Student: The target is an alpha/beta hydrolase from an unclassified Synechococcus: MTPAFGGTVERLQLDLAGHRLGIMLERSGPRTAPLWLLLPALSTVSSRSEWKPLAEAVGDQRQLASLDWPGFGDSDRPAIGYDASLLRSALRAVLSYLHTIHPGRHNGSAGCGSWSPHR

The starting binder is a nanobody: QVQLQESGGGLVQAGGSLRLSCAASGHTGSIALMGWFRQAPGKEREFVGAILLFEPSPSYADSVKDRFTISRDNAKNTVYLEMNNLKPEDTAVYYCAASRAIPLDPYREGEYDYWGQGTQVTVSS

Predicted structure:
């Protein structure tokens, strides 16, 4: 797998809206740095590669993550219906995964909400 | 660059309601998250709530969770803070904030790229 912004690539096998799909996730920067999830624009040529300039600019100051949406980039592209519900399920699954591997203060903060309820 | 403009602040009686607006302009297509912070006199700026623009799933500070609602105009780059059952302790300057990214920890002000100038909310007893 070739990184799009100099990170480590991982293909997540996710259950999304009744489909088992491989979703490409890339992470760069120090594992101990605060994490930003970056969403590619939803265009006909959507790809996590759009975040390469930001990754170069922030260097080691930030952990960055980005996915390729289902049906785009290096993610699975089966002949299925692609709609907002499928894309949102991918976002939820990726956020849940990132919370699992980066559990920090957001998991234990009683006074603050969470982005990602369980599916 | 993105510019944020708050509006709707003012004086309101305890128990009353107020609706703040935050309009985003500029390169708004890159915004993933918009939120609200507030700063009372003599206190540090604190998180109020935030909403993801792709999946409208608001997050709130516990102190406002049952009284405040964040919503978004689907056709615009505008986010609202509807404040109900206002209390004197809600008196603060309210700031709109936005980020190109989704931080795993949305309550930290350092996670937001863009800030408005703030709007005063004063709740009289």
């Amino acid at each position: 797998m070739t990184p799009a912004f100099g990170g480590t690539v991982e293909r997540l096998q996710l259950d999304l809206a009744g489909h088992r799909l491989g979703i490409m996730l890339e992470r760069s920067g120090p594992r101990t740095a605060p994490l930003w999830l970056l969403l590619p624009a939803l265009s006909t040529v959507s790809s996590r590669s759009e975040w390469k300039p930001l990754a170069e600019a922030v260097g080691d100051q930030r952990q960055l993550a980005s996915l390729d949406w289902p049906g785009f980039g290096d993610s699975d592209r089966p002949a299925i219906g692609y709609d907002a519900s499928l894309l949102r399920s991918a976002l939820r699954a990726v956020l849940s995964y990132l919370h699992t591997i980066h559990p920090g203060r957001h998991n234990g903060s009683a006074g603050c909400g969470s982005w990602s309820p369980h599916r | 660059q993105v510019q944020l403009q708050e509006s709707g602040g003012g004086l309101v009686q305890a128990g009353g309601s107020l609706r703040l607006s935050c309009a985003a302009s500029g390169h708004t297509g890159s915004i993933a998250l918009m939120g609200w912070f507030r700063q009372a006199p003599g206190k540090e700026r604190e998180f109020v709530g935030a909403i993801l623009l792709f999946e409208p799933s608001p997050s709130y500070a516990d102190s406002v969770k049952d009284r405040f609602t964040i919503s978004r105009d689907n056709a615009k780059n505008t986010v609202y803070l509807e404040m109900n059952n206002l209390k004197p302790e809600d008196t603060a300057v309210y700031y709109c904030a936005a980020s190109r990214a989704i931080p795993l920890d949305p309550y930290r002000e350092g996670e937001y790229d863009y800030w408005g100038q703030g709007t005063q909310v004063t709740v009289s007893s």

Where do they meet?

Tutor: The binder's CDR3 pairs its backbone with a target strand, I102 with target L37 and L104 with target L35. In CDR2, F54 sits among target L42, W69, L87, R88 and L91, while E55 forms a salt bridge with target R92. All three binder loops touch target W115. Numbering is sequential along each chain, with no antibody scheme. Structures and binding effects alike are computed rather than measured.

Student: Would the mutant with L to I at position 52 bind more weakly than the starting design, or more strongly?

Tutor: More strongly, by prediction, so it becomes the working design. This CDR2 residue rests against target W115 before and after, and binder F54 loses contact with target L91. Branching nearer the backbone may suit the loop, but the contacts don't explain the gain.

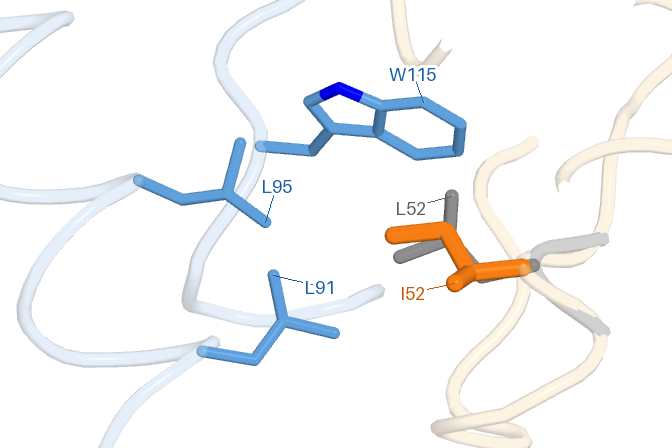
L to I at binder position 52 near target L91, L95 and W115, with the old side chain gray, the new one orange and target residues blue. Only one of the repeated predictions is pictured each time, with dashes for its possible hydrogen bonds; the discussion ignores those that don't recur across predictions.

Student: Would you expect R to F at position 108 to loosen the binder's hold?

Tutor: No, the predicted hold is about the same. In CDR3, the arginine only grazes target P34, whereas phenylalanine lies against target R105. That new contact brings no clear benefit, and the working design keeps its arginine.

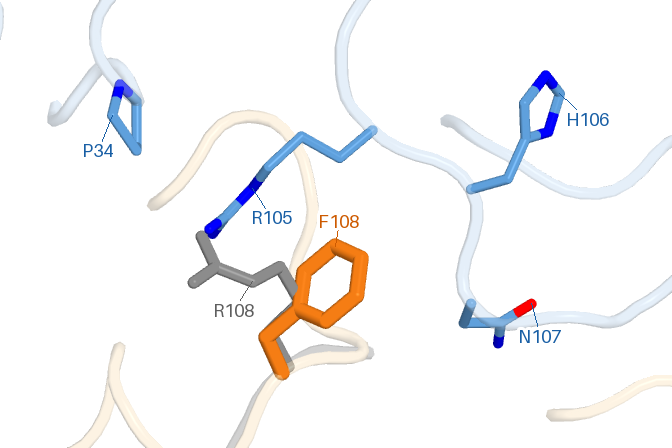
R to F at position 108, with target P34, R105, H106 and N107.

Student: Are E to D at position 55, R to Y at position 108 and G to R at position 110 tolerated together without loss of affinity?

Tutor: Yes, predicted affinity even improves, and all three enter the working design. The shorter D55 keeps the contact with target R88 and the salt bridge to R92. Binder Y108 reaches target N107. Binder R110 puts a positive charge near target R62, which looks unfavorable, so the gain cannot be credited to any single edit.

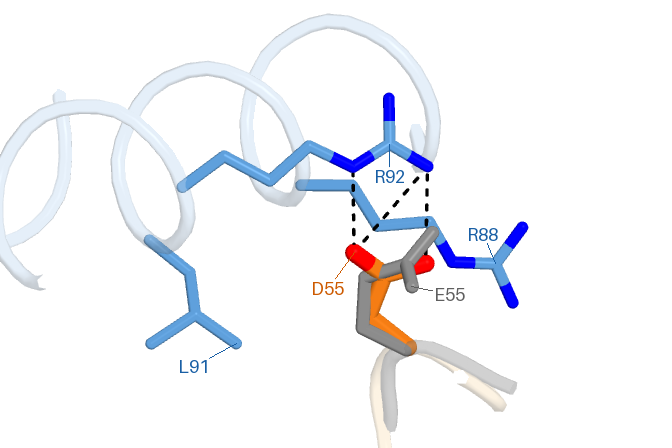
E to D at position 55, with target R88, L91 and R92.

Student: If we swap in D to W at position 55, does the binder hold on any differently?

Tutor: Yes, it is predicted to lose much of its hold, so D55 stays. Tryptophan lies along the target helix at L91, R92 and L95, but gives up the R92 salt bridge, and binder I102 loses target L91. Added hydrophobic surface apparently cannot replace a small acid beside these arginines.

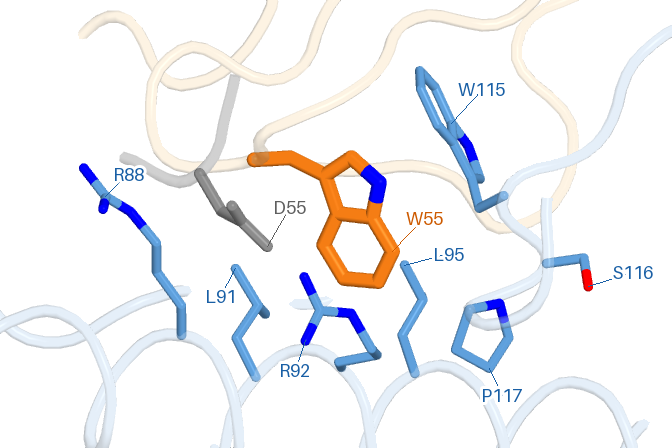
D to W at position 55, with target R88, L91, R92 and L95.

Student: Any binding penalty from S to N at position 99?

Tutor: None is predicted, and no bonus either, so S99 stays. Asparagine turns a glancing CDR3 contact with target W36 into a fuller one. Contacts with target L91, H106 and N107 disappear elsewhere, perhaps cancelling the benefit.

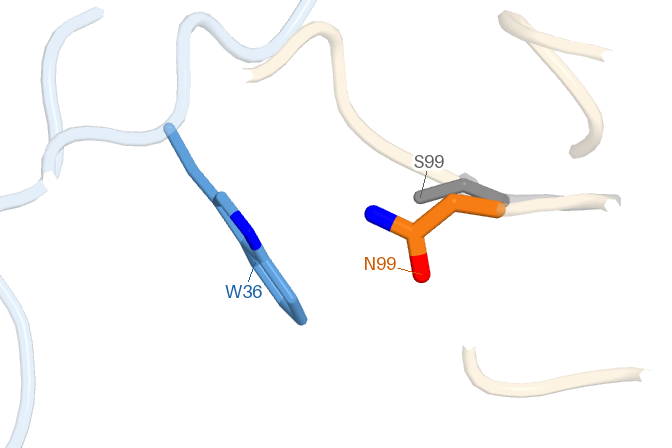
S to N at position 99, with target W36.

Student: Would I to L at position 52, F to L at position 54 and Y to R at position 108 make binding weaker or stronger?

Tutor: Far weaker, the prediction says, and the working design stands. F54 contacts target L42, W69, L87 and R88, with a backbone hydrogen bond to R88; leucine reaches only W69 and L91. Binder R108 loses target N107, while L52 still meets target W115. The aromatic ring probably fills its pocket better, but this mutant also undoes the helpful edit at 52.

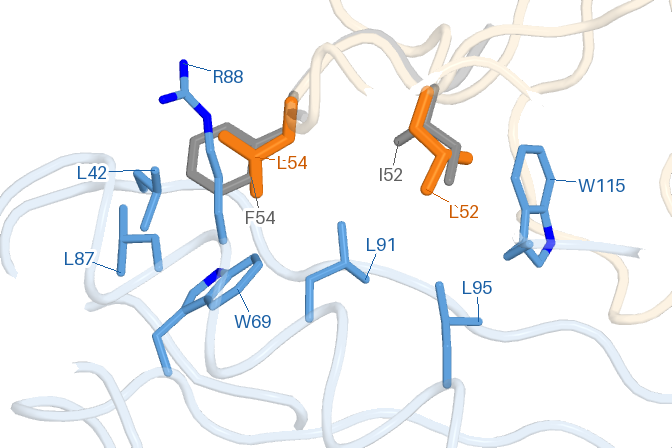
F to L at position 54 and I to L at position 52, with target L42, W69, L87, R88 and W115.

Student: Would you expect D to T at position 55, S to I at position 59 and D to N at position 113 to loosen the hold?

Tutor: Yes, the modelled hold loosens, and none is kept. T55 touches target R88 and L91 but has no charge to pair with R92. Binder I59 meets target W115 as serine does, and N113 loses a faint contact with target W36. The missing salt bridge is a plausible cause, though not isolated here.

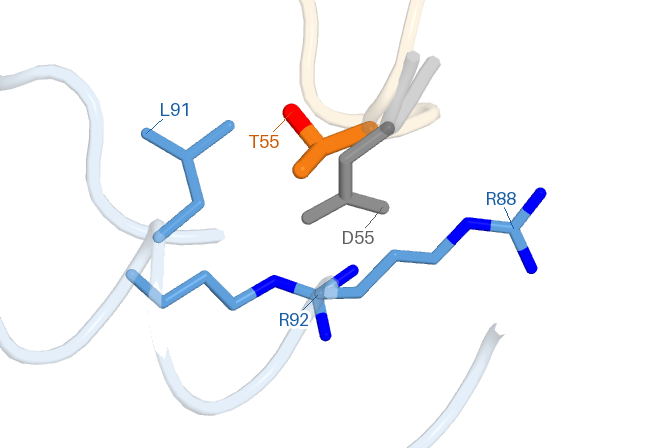
D to T at position 55, with target R88, L91 and R92.

Student: Are F to G at position 54 and L to M at position 104 tolerated?

Tutor: No, predicted affinity falls sharply, and both are dropped. Glycine leaves the phenylalanine's pocket empty. M104 keeps the backbone bond to target L35 and contacts with L35 and L98, but loses target H99, H102 and H106. The whole binder also shifts. Two hydrophobic anchors change at once, so their shares of the loss are unknown.

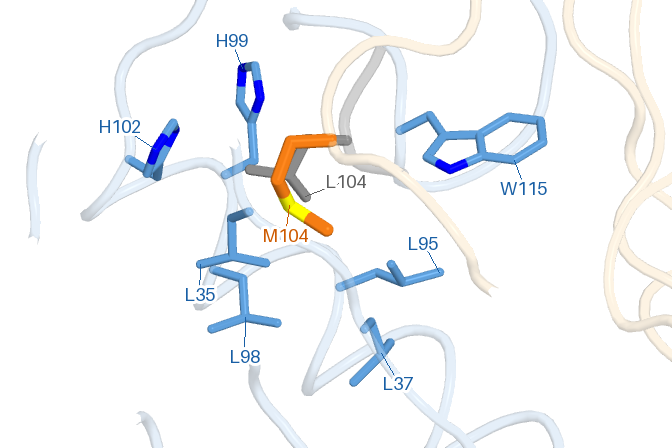
L to M at position 104, with target L35, L98, H99 and H102.

Student: With D to G at position 55 alone, does the binder hold on any differently?

Tutor: Yes, its computed hold is far weaker, so D55 stays. The salt bridge to target R92 vanishes, and neighboring binder F54 loses both its contact and its backbone hydrogen bond with target R88. This suggests that aspartate supplies charge and also helps seat the loop, which flexible glycine may do poorly.

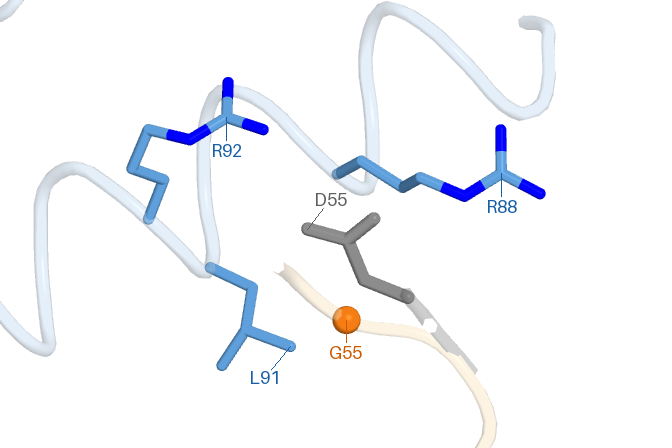
D to G at position 55, with target R88, L91 and R92.

Student: Any penalty from I to K at position 51, D to T at position 55 and Y to N at position 107?

Tutor: Yes, a large predicted penalty, and the working design is unchanged. Binder position 51 only brushes target W115 either way. T55 again lacks the salt bridge, and binder N107 touches target C112 without tyrosine's hydrogen bond to its backbone. Binder L104 also loses its backbone bond to target L35, so the damage may be spread across both loops.

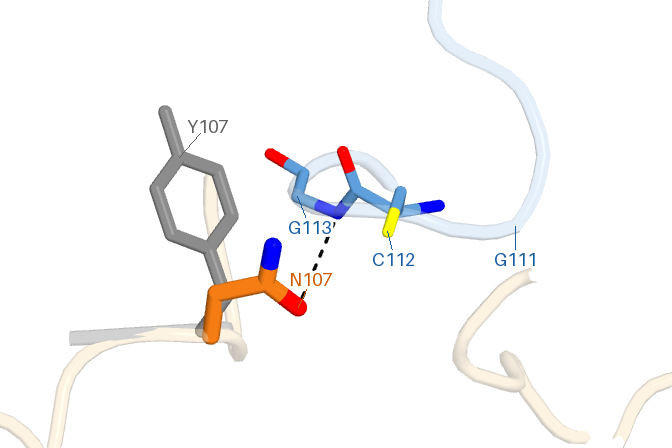
Y to N at position 107, with target G111, C112 and G113.

Student: Would the mutant with P to Y at position 106 bind more weakly than the working design, or more strongly?

Tutor: Probably neither; the predictions are roughly equal, and P106 stays. Either ring rests against target W115. Binder P103 loses its backbone hydrogen bond to that tryptophan, while binder R110 no longer crowds target R62, so losses and gains may balance.

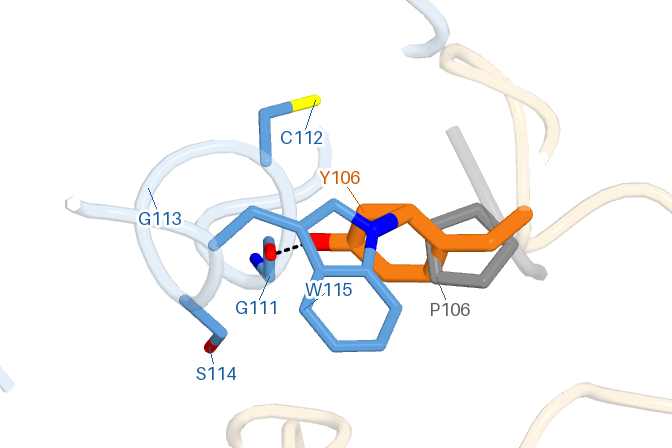
P to Y at position 106, with target C112, G113, S114 and W115.

Student: Would you expect A to S at position 32, together with P to Y at position 106, to loosen the hold?

Tutor: No, the modelled hold is essentially unchanged, and neither is adopted. S32 in CDR1 just skims target L39. This time Y106 touches target C112 as well as W115 and hydrogen bonds to the G113 backbone, yet these extra contacts yield no clear advantage.

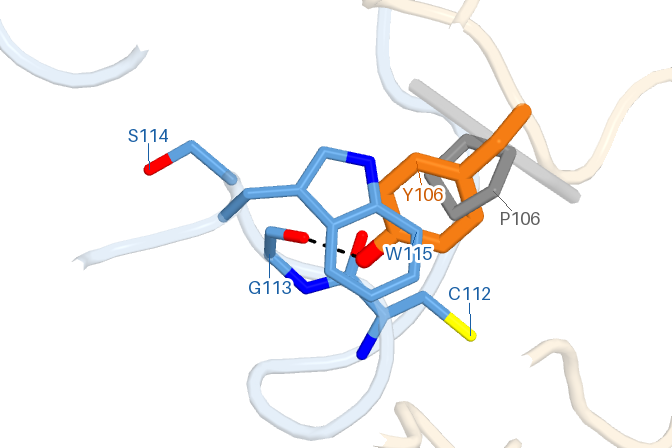
P to Y at position 106, with target residues C112 through W115.

Student: Can the binder take I to R at position 102, P to M at position 106 and R to N at position 110 without losing affinity?

Tutor: No, a large loss is predicted, so none carries forward. R102 keeps the backbone bond to target L37 but trades target L39, L91 and W115 for L95. M106 loses target W115, and the binder shifts. N110 removes the like charge near target R62, without rescuing the mutant. I suspect the cost of putting arginine in a hydrophobic patch, though these edits aren't separated.

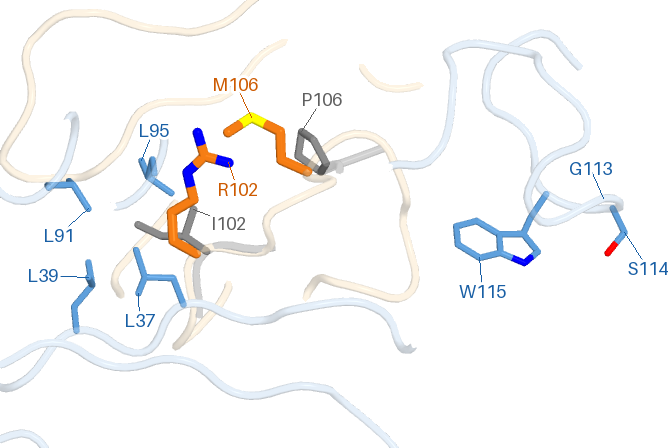
I to R at position 102 and P to M at position 106, with target L37, L39, L91, L95 and W115.

Student: If we swap in S to F at position 59, does the hold change?

Tutor: Not really; it is predicted to be much as before, and S59 stays. Both side chains meet target W115. Binder D105 and Y108 gain hydrogen bonds to the target R105 backbone, while binder L33 and P103 lose interactions with W115, possibly an even exchange.

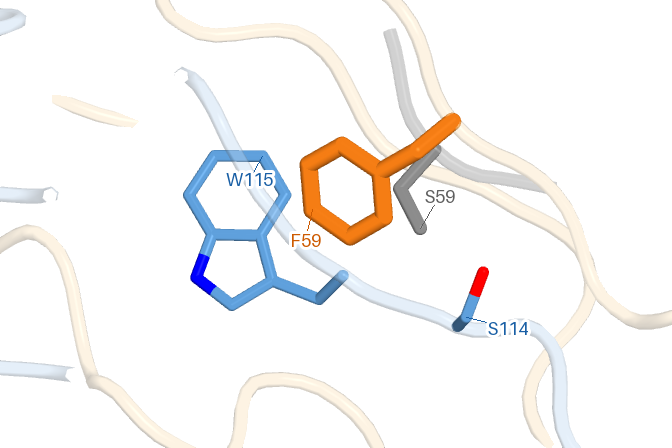
S to F at position 59, with target S114 and W115.

Student: Any penalty from I to R at position 102, D to V at position 105 and Y to W at position 107?

Tutor: Yes, a heavy one is predicted, and the mutant is set aside. In the working design, I102 fills a hydrophobic patch, D105 hydrogen bonds to target H106, and Y107 to the target C112 backbone. The mutant cannot be placed reliably on the target, so there are no new contacts to interpret. Both mutants carrying R102 fare badly, which is suggestive without isolating it.

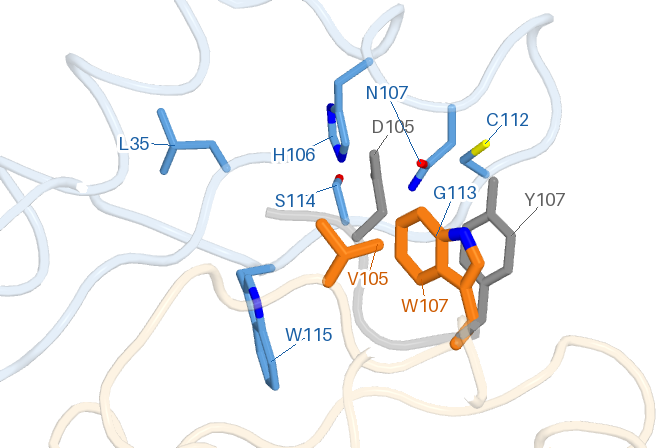
Y to W at position 107 and D to V at position 105, overlaid on the working design's pose, with target H106, N107, C112 and W115.

Student: Would I to L at position 102 with Y to N at position 107 bind more weakly or more strongly?

Tutor: More weakly, by prediction, so both are left out. L102 keeps the backbone bond to target L37 and nestles among L37, L39 and L91, but misses W115. Binder N107 only grazes target C112 and G113, and binder L104 loses its backbone bond to target L35. That bond goes in both mutants with asparagine at 107, hinting that tyrosine helps position CDR3.

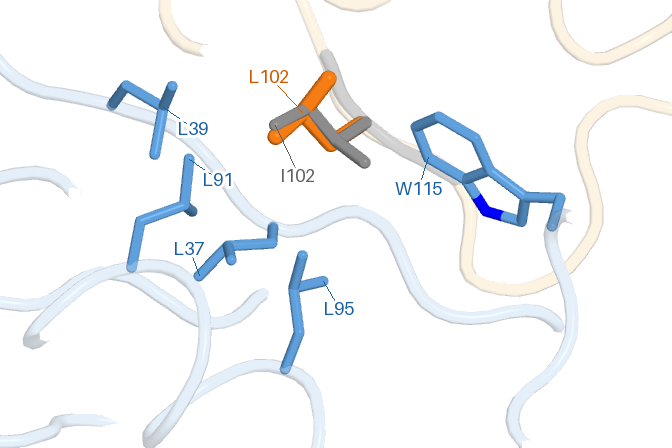
I to L at position 102, with target L37, L39, L91 and W115.

Student: Would you expect D to E at position 105 and R to S at position 110 to loosen the hold?

Tutor: No, the predicted hold tightens, and both join the working design. Where aspartate bonds to target H106, the longer glutamate touches target G104 and R105, making a salt bridge with that arginine and a hydrogen bond to its backbone. S110 removes the positive charge beside target R62. Binder Y108 moves from target N107 to R105, and binder E111 gains a salt bridge there too. Better charge matching is a likely reason, and either edit or both could supply it.

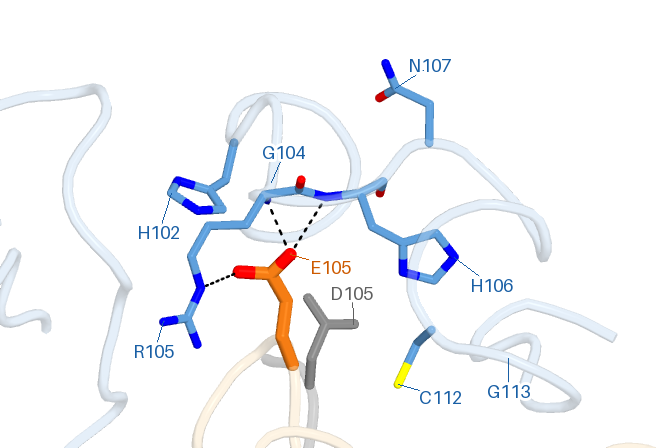
D to E at position 105, with target G104, R105 and H106.

Student: Which design comes out best overall?

Tutor: This one, with a confidently modelled interface and predicted binding far better than at the start. It carries L to I at position 52, E to D at position 55, D to E at position 105, R to Y at position 108 and G to S at position 110.

Its sequence is: QVQLQESGGGLVQAGGSLRLSCAASGHTGSIALMGWFRQAPGKEREFVGAIILFDPSPSYADSVKDRFTISRDNAKNTVYLEMNNLKPEDTAVYYCAASRAIPLEPYYESEYDYWGQGTQVTVSS

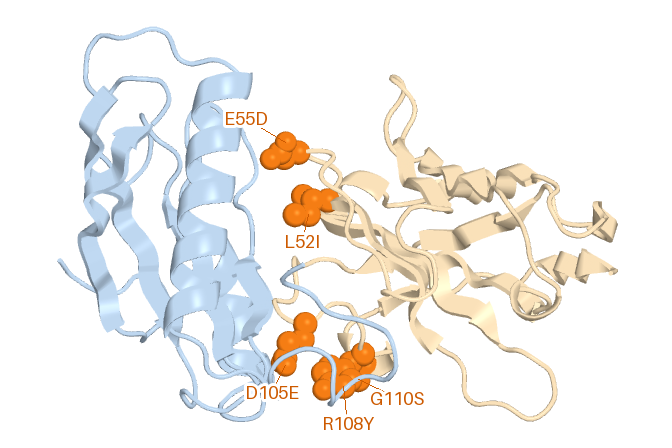
The final complex, with the target pale blue, the binder pale orange and side chains that differ from the start as orange spheres.

Student: So what does this target want from a binder?

Tutor: In CDR2, the predictions favor isoleucine at 52, an aromatic ring at 54 for the pocket around target W69, and an acid at 55 facing target R92. In CDR3, they favor hydrophobic I102 and L104 paired with the target strand, tyrosine at 107 against target C112, and acids at 105 and 111 for target R105 and R62, with a small neutral residue at 110. Much of this rests on combined edits; the evidence at 52 and 55 is the most direct.

Extra bulk at binder positions 59, 99 or 106 brings no predicted gain. The predictions argue most clearly against losing the acid at 55 and, less certainly, against shrinking 54 or 107 or placing a positive charge at 102.